The target is a DUF2867 domain-containing protein from Alphaproteobacteria.

Target sequence: MPKARKVAFPVESQLHRNLDQAFYSDAFETDLVDASLTPVAIATRALASTPGWVEGLVELRDRIVSLFRLKQVGRLKLAGGARSLSEPAVGDAFSIFRVVFVDSSELVLGIDDTHLDVRMSFLKRLTDSRASYVVSSWVKTHNVLGRVYMLPVAPVHRLLVSLMMRGVRM

Starting nanobody, numbered sequentially along the chain: QLQLVESGGGLVQAGGSMRLSCAASGTVRIFVMGWHRQAPGKQRELVAKIILSYPKYDDSVKGRFTISRDNTKNTVYLQMNSLKVEDTAVYYCAAVDVDEPNTDYWGQGTQVTVSS

Folding the sequences together gives this model.
């Protein structure tokens, strides 16, 4: 079973130039057996591999946020016209996220909230002999409540990323 | 190959309701499934999609249409309520298989006609 290893935040990521604004950031890398997978395909498999109990935790988090009158991110708008479901554009919904950036090497997903902004990056790395991918997280807090929220969330997040990356062994 | 079979279309009066179904072949795991429609003389447009368990809707149908999925039958549904004449179109199911994430699969389409 390939293991995700913690790495330095990738300098080639779209999120790197704003790394100094992050309250929390991390990056985890593992081998990518199928070098033909796009960042969107990697994210598709990674999110689909998330255990069902994780969805329960997200629902519980949303109820807790509602109880403390924390605002959730507003609704994502579907773009007009016909759209490919397999090749989302910037602004399209992708699970609970919005596509913030996409190209042949990186997909950046985001959630904007009154207390914090979240970005998650799927970055493909190719060398002459190997392929790998990096899942990066970047969180900017807007107030004290967002900062307090992140204290217990960070270790749970690291576990969830590890489980998700084990599901995308490719 | 993933095959999608739509059912449930037909003729309905304005204000009425109709439910579309889309059954996926085999034991595939579907990442996203969506309903598109194409009205006469117009381009095909995405109406609703469900990504894993998270539904999203076009503003024109929000509050009237509900997308849901039954993972045990590998089937997605579009419940259409308060139908309007402008909802008249051929409705297409589309899906992305987790194991073929770069490929859009499409159904054959089903006609929905809303009469005044």
């Amino acid at each position: 079973m390939p293991k995700a290893r913690k790495v330095a935040f990738p300098v080639e990521s779209q999120l790197h130039r704003n790394l100094d604004q992050a309250f929390y950031s991390d990056a985890f890398e593992t081998d990518l057996v199928d070098a033909s997978l796009t960042p969107v395909a990697i994210a598709t498999r990674a999110l689909a591999s998330t255990p069902g109990w994780v969805e329960g935790l997200v629902e519980l988090r949303d109820r807790i946020v509602s109880l403390f009158r924390l605002k959730q991110v507003g609704r994502l708008k579907l773009a007009g016209g016909a759209r490919s479901l397999s090749e989302p554009a910037v602004g399209d919904a992708f699970s609970i996220f919005r596509v913030v950036f996409v190209d042949s090497s990186e997909l950046v997903l985001g959630i904007d909230d009154t207390h914090l902004d979240v970005r998650m990056s799927f970055l493909k790395r190719l060398t002459d002999s190997r392929a790998s991918y990096v899942v990066s997280s970047w969180v900017k807090t807007h107030n004290v409540l967002g900062r307090v929220y992140m204290l217990p969330v960070a270790p749970v997040h690291r576990l969830l990323v590890s489980l998700m990356m084990r599901g995308v062994r490719m | 190959q993933l095959q999608l079979v739509e059912s449930g279309g037909g003729l309905v009066q304005a204000g009425g309701s109709m439910r579309l179904s889309c059954a996926a072949s085999g034991t595939v795991r579907i990442f996203v499934m969506g309903w598109h429609r194409q009205a006469p003389g117009k381009q095909r447009e995405l109406v609703a999609k469900i990504i894993l368990s998270y539904p999203k809707y076009d503003d024109s149908v929000k509050g009237r249409f509900t997308i849901s999925r039954d993972n045990t039958k590998n089937t997605v549904y579009l419940q259409m309520n308060s139908l309007k004449v402008e909802d008249t179109a051929v409705y297409y199911c589309a899906a992305v298989d987790v194991d073929e994430p770069n490929t859009d699969y499409w159904g054959q389409g089903t006609q929905v006609t809303v009469s005044s």

All structures and binding outcomes here are predicted by computation, not measured.

## Round 1: Pro101

The first mutation puts glycine in place of Pro101, a residue in the binder's CDR3 loop that rests against the target's Ala41 and Thr44. Once it is introduced, the predicted interaction weakens sharply. No reliable bound arrangement emerges. Glycine probably leaves the target helix uncovered and makes the loop too flexible.

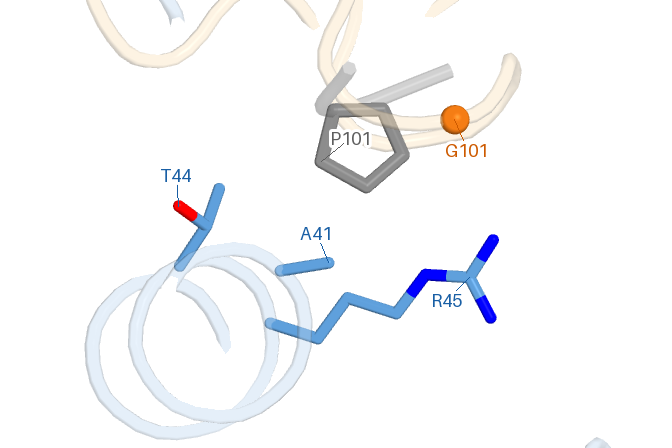
Glycine in place of Pro101, overlaid on the earlier pose, with the old side chain gray, the new residue orange, and target Ala41, Thr44 and Arg45 blue. Only one of the repeated predictions is pictured each time, with dashes for its possible hydrogen bonds; the text goes by what most predictions agree on, which may be fewer bonds.

## Round 2: Asp58 and Pro101

This round pairs threonine in place of Pro101 with alanine in place of Asp58, which only grazes target Leu78. The variant roughly keeps its predicted affinity and is not adopted. Threonine still meets target Ala41 and Thr44, suggesting that a modest side chain can stand in for proline's ring.

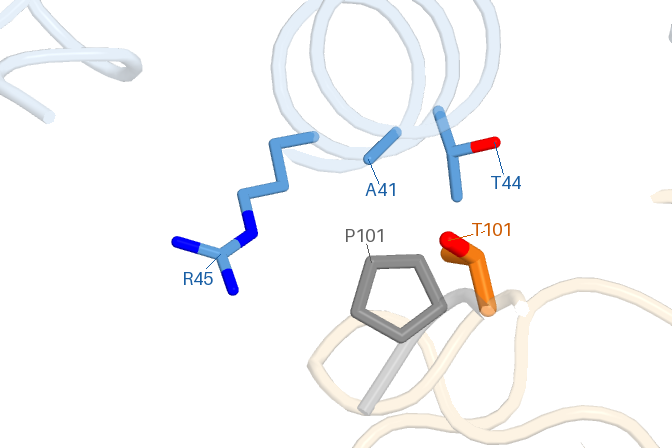
Threonine in place of Pro101, beside target Ala41, Thr44 and Arg45.

## Round 3: Asp104

Glutamine goes in place of Asp104, which hydrogen-bonds to the target's Ser84 and Ser86 and to the backbone of its Leu85 and Ser86. Modelled recognition is far poorer than in the working design. The binder has no dependable placement, perhaps because a longer, neutral amide cannot reproduce the bonds of a compact carboxylate.

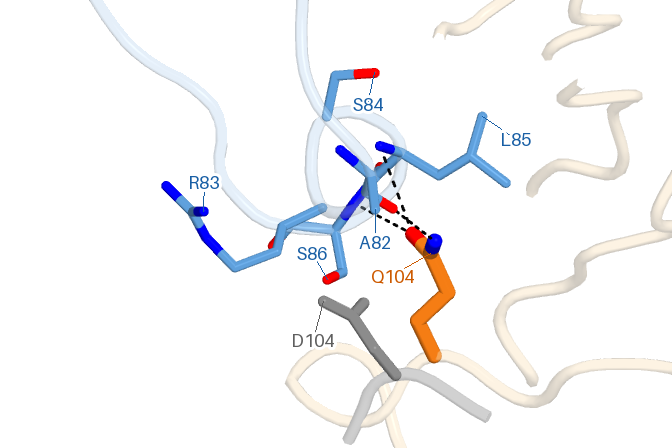
Glutamine in place of Asp104, with target Ala82 through Ser86.

## Round 4: Ala95

Next comes glycine in place of Ala95, which scarcely reaches target Leu85. The computed verdict is essentially no change, and the working design stands. The contact remains marginal, so the methyl group seems to add little.

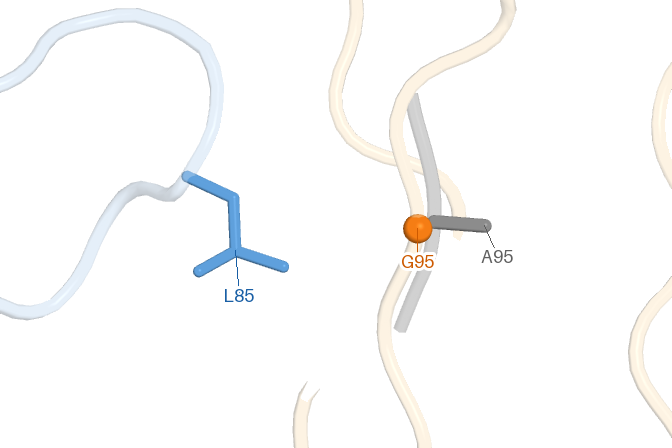
Glycine in place of Ala95, near target Leu85.

## Round 5: Lys49

The mutation is phenylalanine in place of Lys49, a CDR2 residue that lies against target Leu85 and hydrogen-bonds to the backbone of target Ala93. The prediction classes it as strongly affinity-reducing, with no convincing complex. A rigid ring cannot donate lysine's hydrogen bond and may also crowd the site.

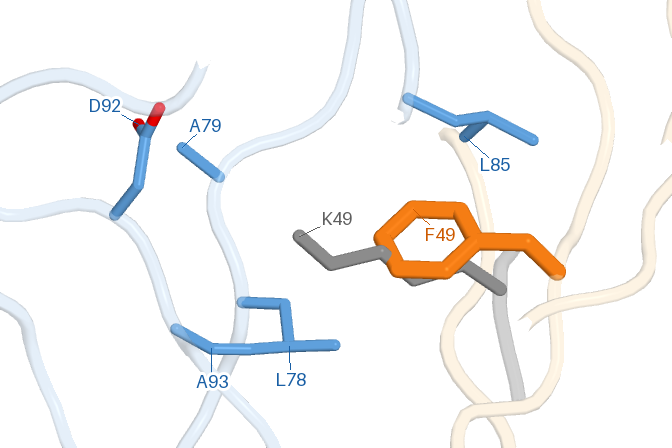
Phenylalanine in place of Lys49, among target Leu78, Leu85, Asp92 and Ala93.

## Round 6: Asp104

Tyrosine in place of Asp104 again alters the residue bonded to the target's Ser84 to Ser86 loop. With this mutation, the modelled interaction weakens greatly. No trustworthy pose results. Both tyrosine and glutamine can form hydrogen bonds, so aspartate's size or charge is probably what counts.

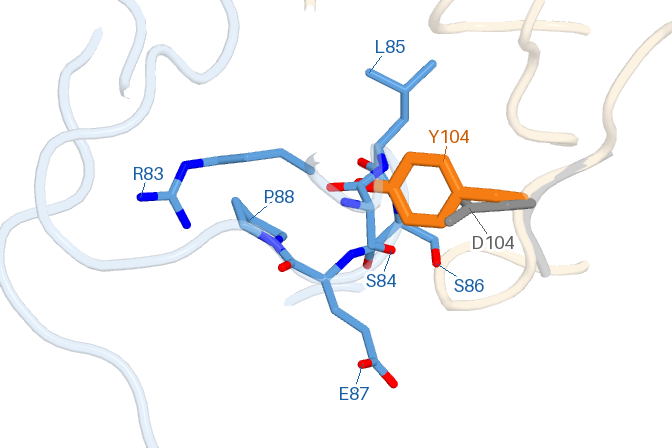
Tyrosine in place of Asp104, overlaid on the earlier pose beside target Arg83 through Pro88.

## Round 7: Ile51 and Ser53

Leucine goes in place of Ile51, which contacts target Ala93, Phe94 and Ser95, and glycine in place of Ser53, which brushes target Glu55. The variant loses predicted affinity, and its placement is uncertain. Altered branching could spoil the fit, or glycine could loosen CDR2, but the effects cannot be separated.

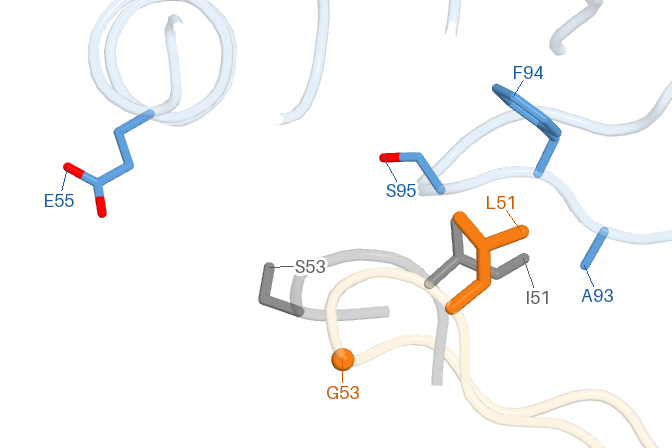
Leucine in place of Ile51 and glycine in place of Ser53, with target Glu55 and Ala93 through Ser95.

## Round 8: Val32 and Met33

CDR1 receives methionine in place of Val32, which leans on target Leu85, and tyrosine in place of Met33, which hardly touches it. Predicted recognition improves, and this becomes the working design.

Both positions meet Leu85 much as before. Elsewhere, binder Lys49 settles against target Ala93 and binder Pro101 against target Arg45, while binder His36 loses its hydrogen bond to target Arg83. The benefit may be indirect, and this round alone credits neither mutation.

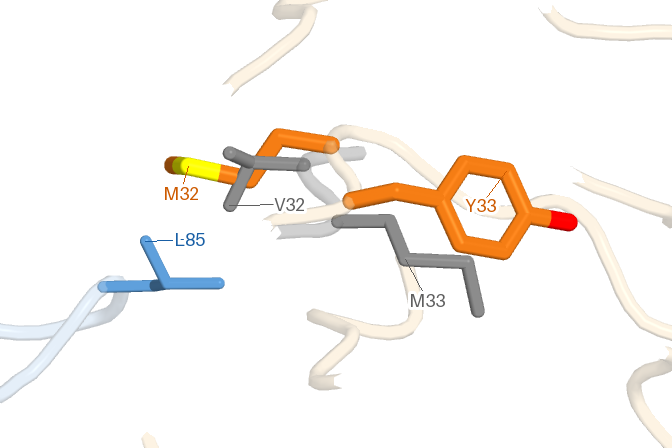
Methionine in place of Val32 and tyrosine in place of Met33, near target Leu85.

## Round 9: Ser53 and Pro101

Lysine goes in place of Ser53, now hydrogen-bonded to target Glu55, and asparagine in place of Pro101, which covers target Ala41, Thr44 and Arg45. The verdict for predicted binding is little change, so neither is kept. Lysine only skims target Glu55 and Glu59, forming no salt bridge. Asparagine, like threonine earlier, holds on to Ala41 and Thr44, which may be enough.

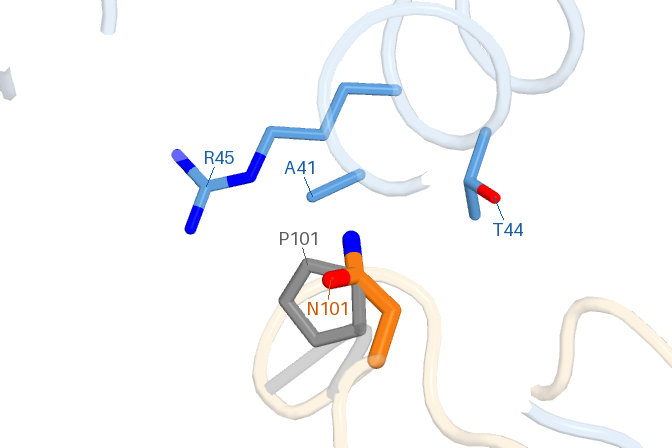
Asparagine in place of Pro101, beside target Ala41, Thr44 and Arg45.

## Round 10: Val96

This round tries phenylalanine in place of Val96, which nestles against target Leu85 and Ser86. The mutation is computed to be severely affinity-reducing. No well-defined complex forms, plausibly because the ring overfills a space suited to valine.

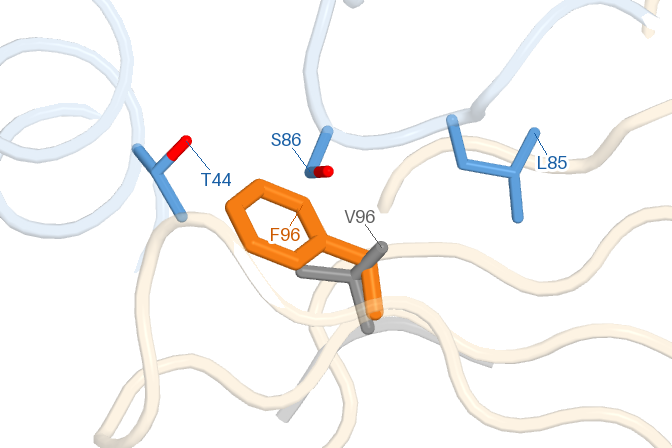
Phenylalanine in place of Val96, with target Thr44, Leu85 and Ser86.

## Round 11: Lys56

Serine goes in place of Lys56, which lies against target Ala93. Once it is introduced, the predicted interaction strengthens, and serine joins the working design. It contacts target Leu78 instead, while binder Phe31 gains target Leu47 and Ala48 and binder His36 recovers its bond to the target backbone. The shorter side chain may let the surfaces seat more closely.

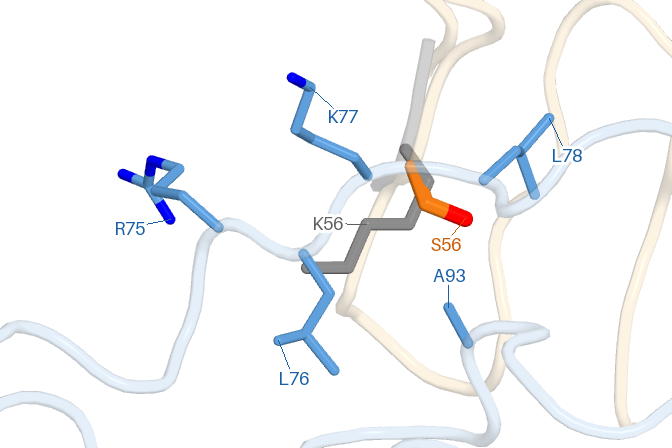
Serine in place of Lys56, with target Arg75 through Leu78 and Ala93.

## Round 12: Asp99

The mutation is asparagine in place of Asp99, whose backbone hydrogen-bonds to target Arg45. The variant retains about the same computed affinity and is set aside. The bond survives, as one would expect when the main chain makes it.

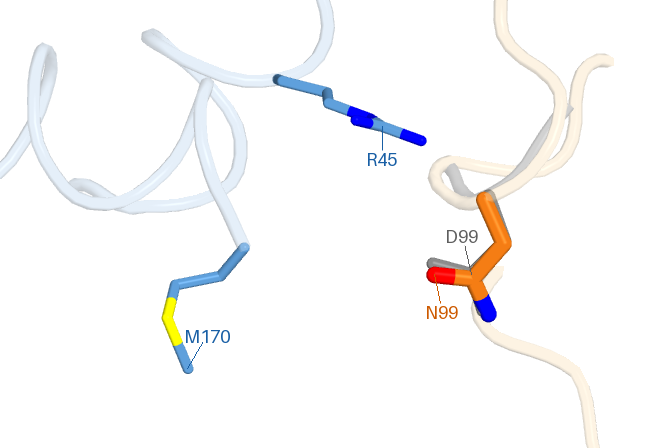
Asparagine in place of Asp99, with target Arg45 and Met170.

## Round 13: Leu52

Arginine goes in place of Leu52, which makes a nonpolar contact with target Leu47. Modelled recognition is better than in the working design, and arginine is carried forward.

It forms a salt bridge with target Glu55 and hydrogen-bonds to target Thr50 and the backbones of target Leu47 and Thr50. Binder Tyr54 also gains a bond to Glu55's backbone. Arginine's long reach and charged tip appear to suit this oxygen-rich patch, outweighing losses such as the binder's His36 bond.

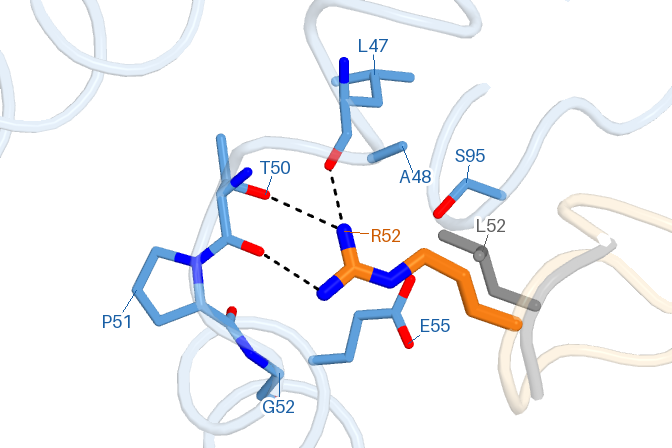
Arginine in place of Leu52, with target Leu47, Thr50 and Glu55.

## Round 14: Met32

Valine in place of Met32 restores the starting residue at a contact with target Leu85. The predicted verdict is no appreciable change, and methionine stays. Valine also reaches Leu85, hinting that binder Tyr33 mattered more in round 8, although the surrounding design has since changed.

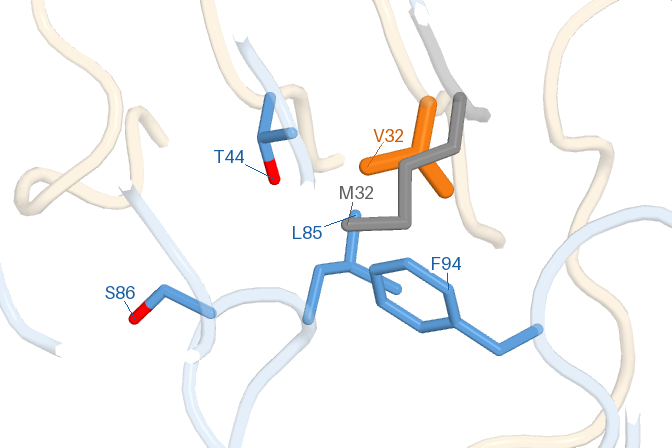
Valine in place of Met32, among target Thr44, Leu85, Ser86 and Phe94.

## Round 15: Phe31 and Gly34

Methionine goes in place of Phe31, which spans target Thr44, Leu47, Ala48 and Phe94, and phenylalanine in place of Gly34, at the fringe of target Leu85. The pair is predicted to be strongly affinity-reducing. Methionine misses Phe94, and the new ring meets Leu85 while binder Met32, Leu46 and Lys49 all lose it. Crowding is plausible, but either mutation could be responsible.

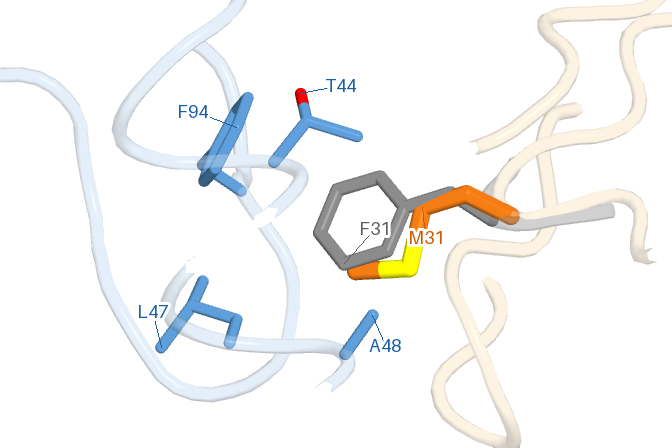
Methionine in place of Phe31, with target Thr44, Leu47, Ala48 and Phe94.

## Round 16: Arg52 and Tyr57

Leucine returns in place of Arg52, the partner of target Leu47, Thr50 and Glu55, alongside tryptophan in place of Tyr57, whose backbone pairs with that of target Leu78. With both introduced, the computed interaction weakens. Tryptophan preserves the backbone pairing, while leucine merely rests on Leu47. Given round 13, losing arginine's polar bonds is the likely cause.

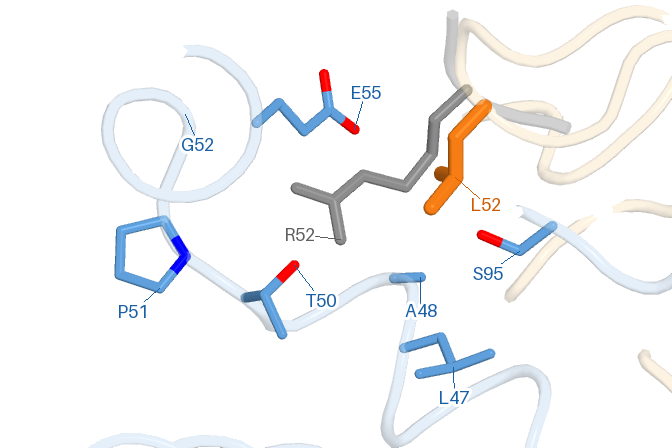
Leucine in place of Arg52, with target Leu47, Thr50 and Glu55.

## Round 17: Phe31 and Tyr33

Arginine goes in place of Phe31, in the patch that includes target Leu47 and Phe94, and tryptophan in place of Tyr33, which grazes target Leu85. The variant suffers a large loss of predicted affinity. Arginine bonds to the backbone of target Thr44 but lacks the Phe94 contact, tryptophan remains peripheral, and hydrogen bonds elsewhere disappear. Charge in this largely nonpolar patch may be costly, though tryptophan's bulk could contribute.

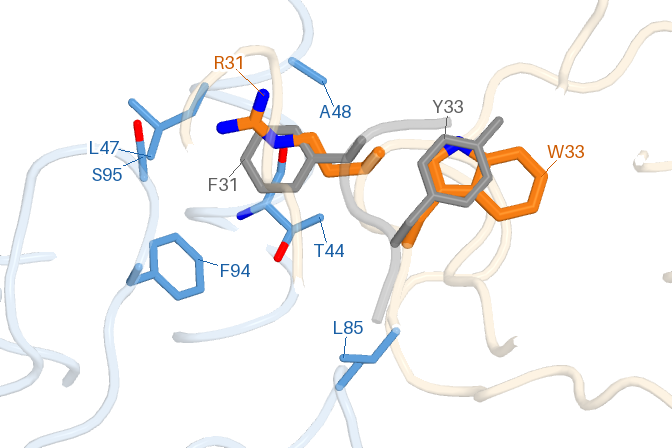
Arginine in place of Phe31 and tryptophan in place of Tyr33, with target Thr44, Leu47, Leu85 and Phe94.

## The resulting design

The best design is that of round 13, which carries Met32, Tyr33, Arg52 and Ser56 and is predicted to bind far better than the start.

Final sequence: QLQLVESGGGLVQAGGSMRLSCAASGTVRIFMYGWHRQAPGKQRELVAKIIRSYPSYDDSVKGRFTISRDNTKNTVYLQMNSLKVEDTAVYYCAAVDVDEPNTDYWGQGTQVTVSS

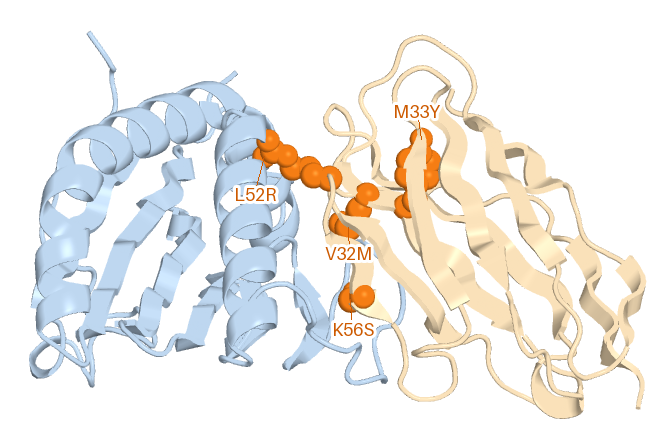
The final complex, with the target pale blue, the binder pale orange, and side chains that differ from the start as orange spheres.

The predictions favor a binder that holds the target's Ser84 to Ser86 loop with a short carboxylate, Asp104, and surrounds target Leu85 with side chains such as Val96 and Lys49, the latter also bonding to the target's backbone. Along the target's helical side, they favor proline or a modest side chain at binder position 101, and Arg52 reaching target Thr50 and Glu55. A small serine is preferred to lysine at binder position 56. The binder's aromatic Phe31 and Tyr33 and branched Ile51 also look worth keeping, though that evidence rests on paired mutations.

In the binder, the predictions argue against glycine at 101, phenylalanine at 49 or 96, and glutamine or tyrosine at 104. Less certainly, they discourage bulk at 34 and charge at 31.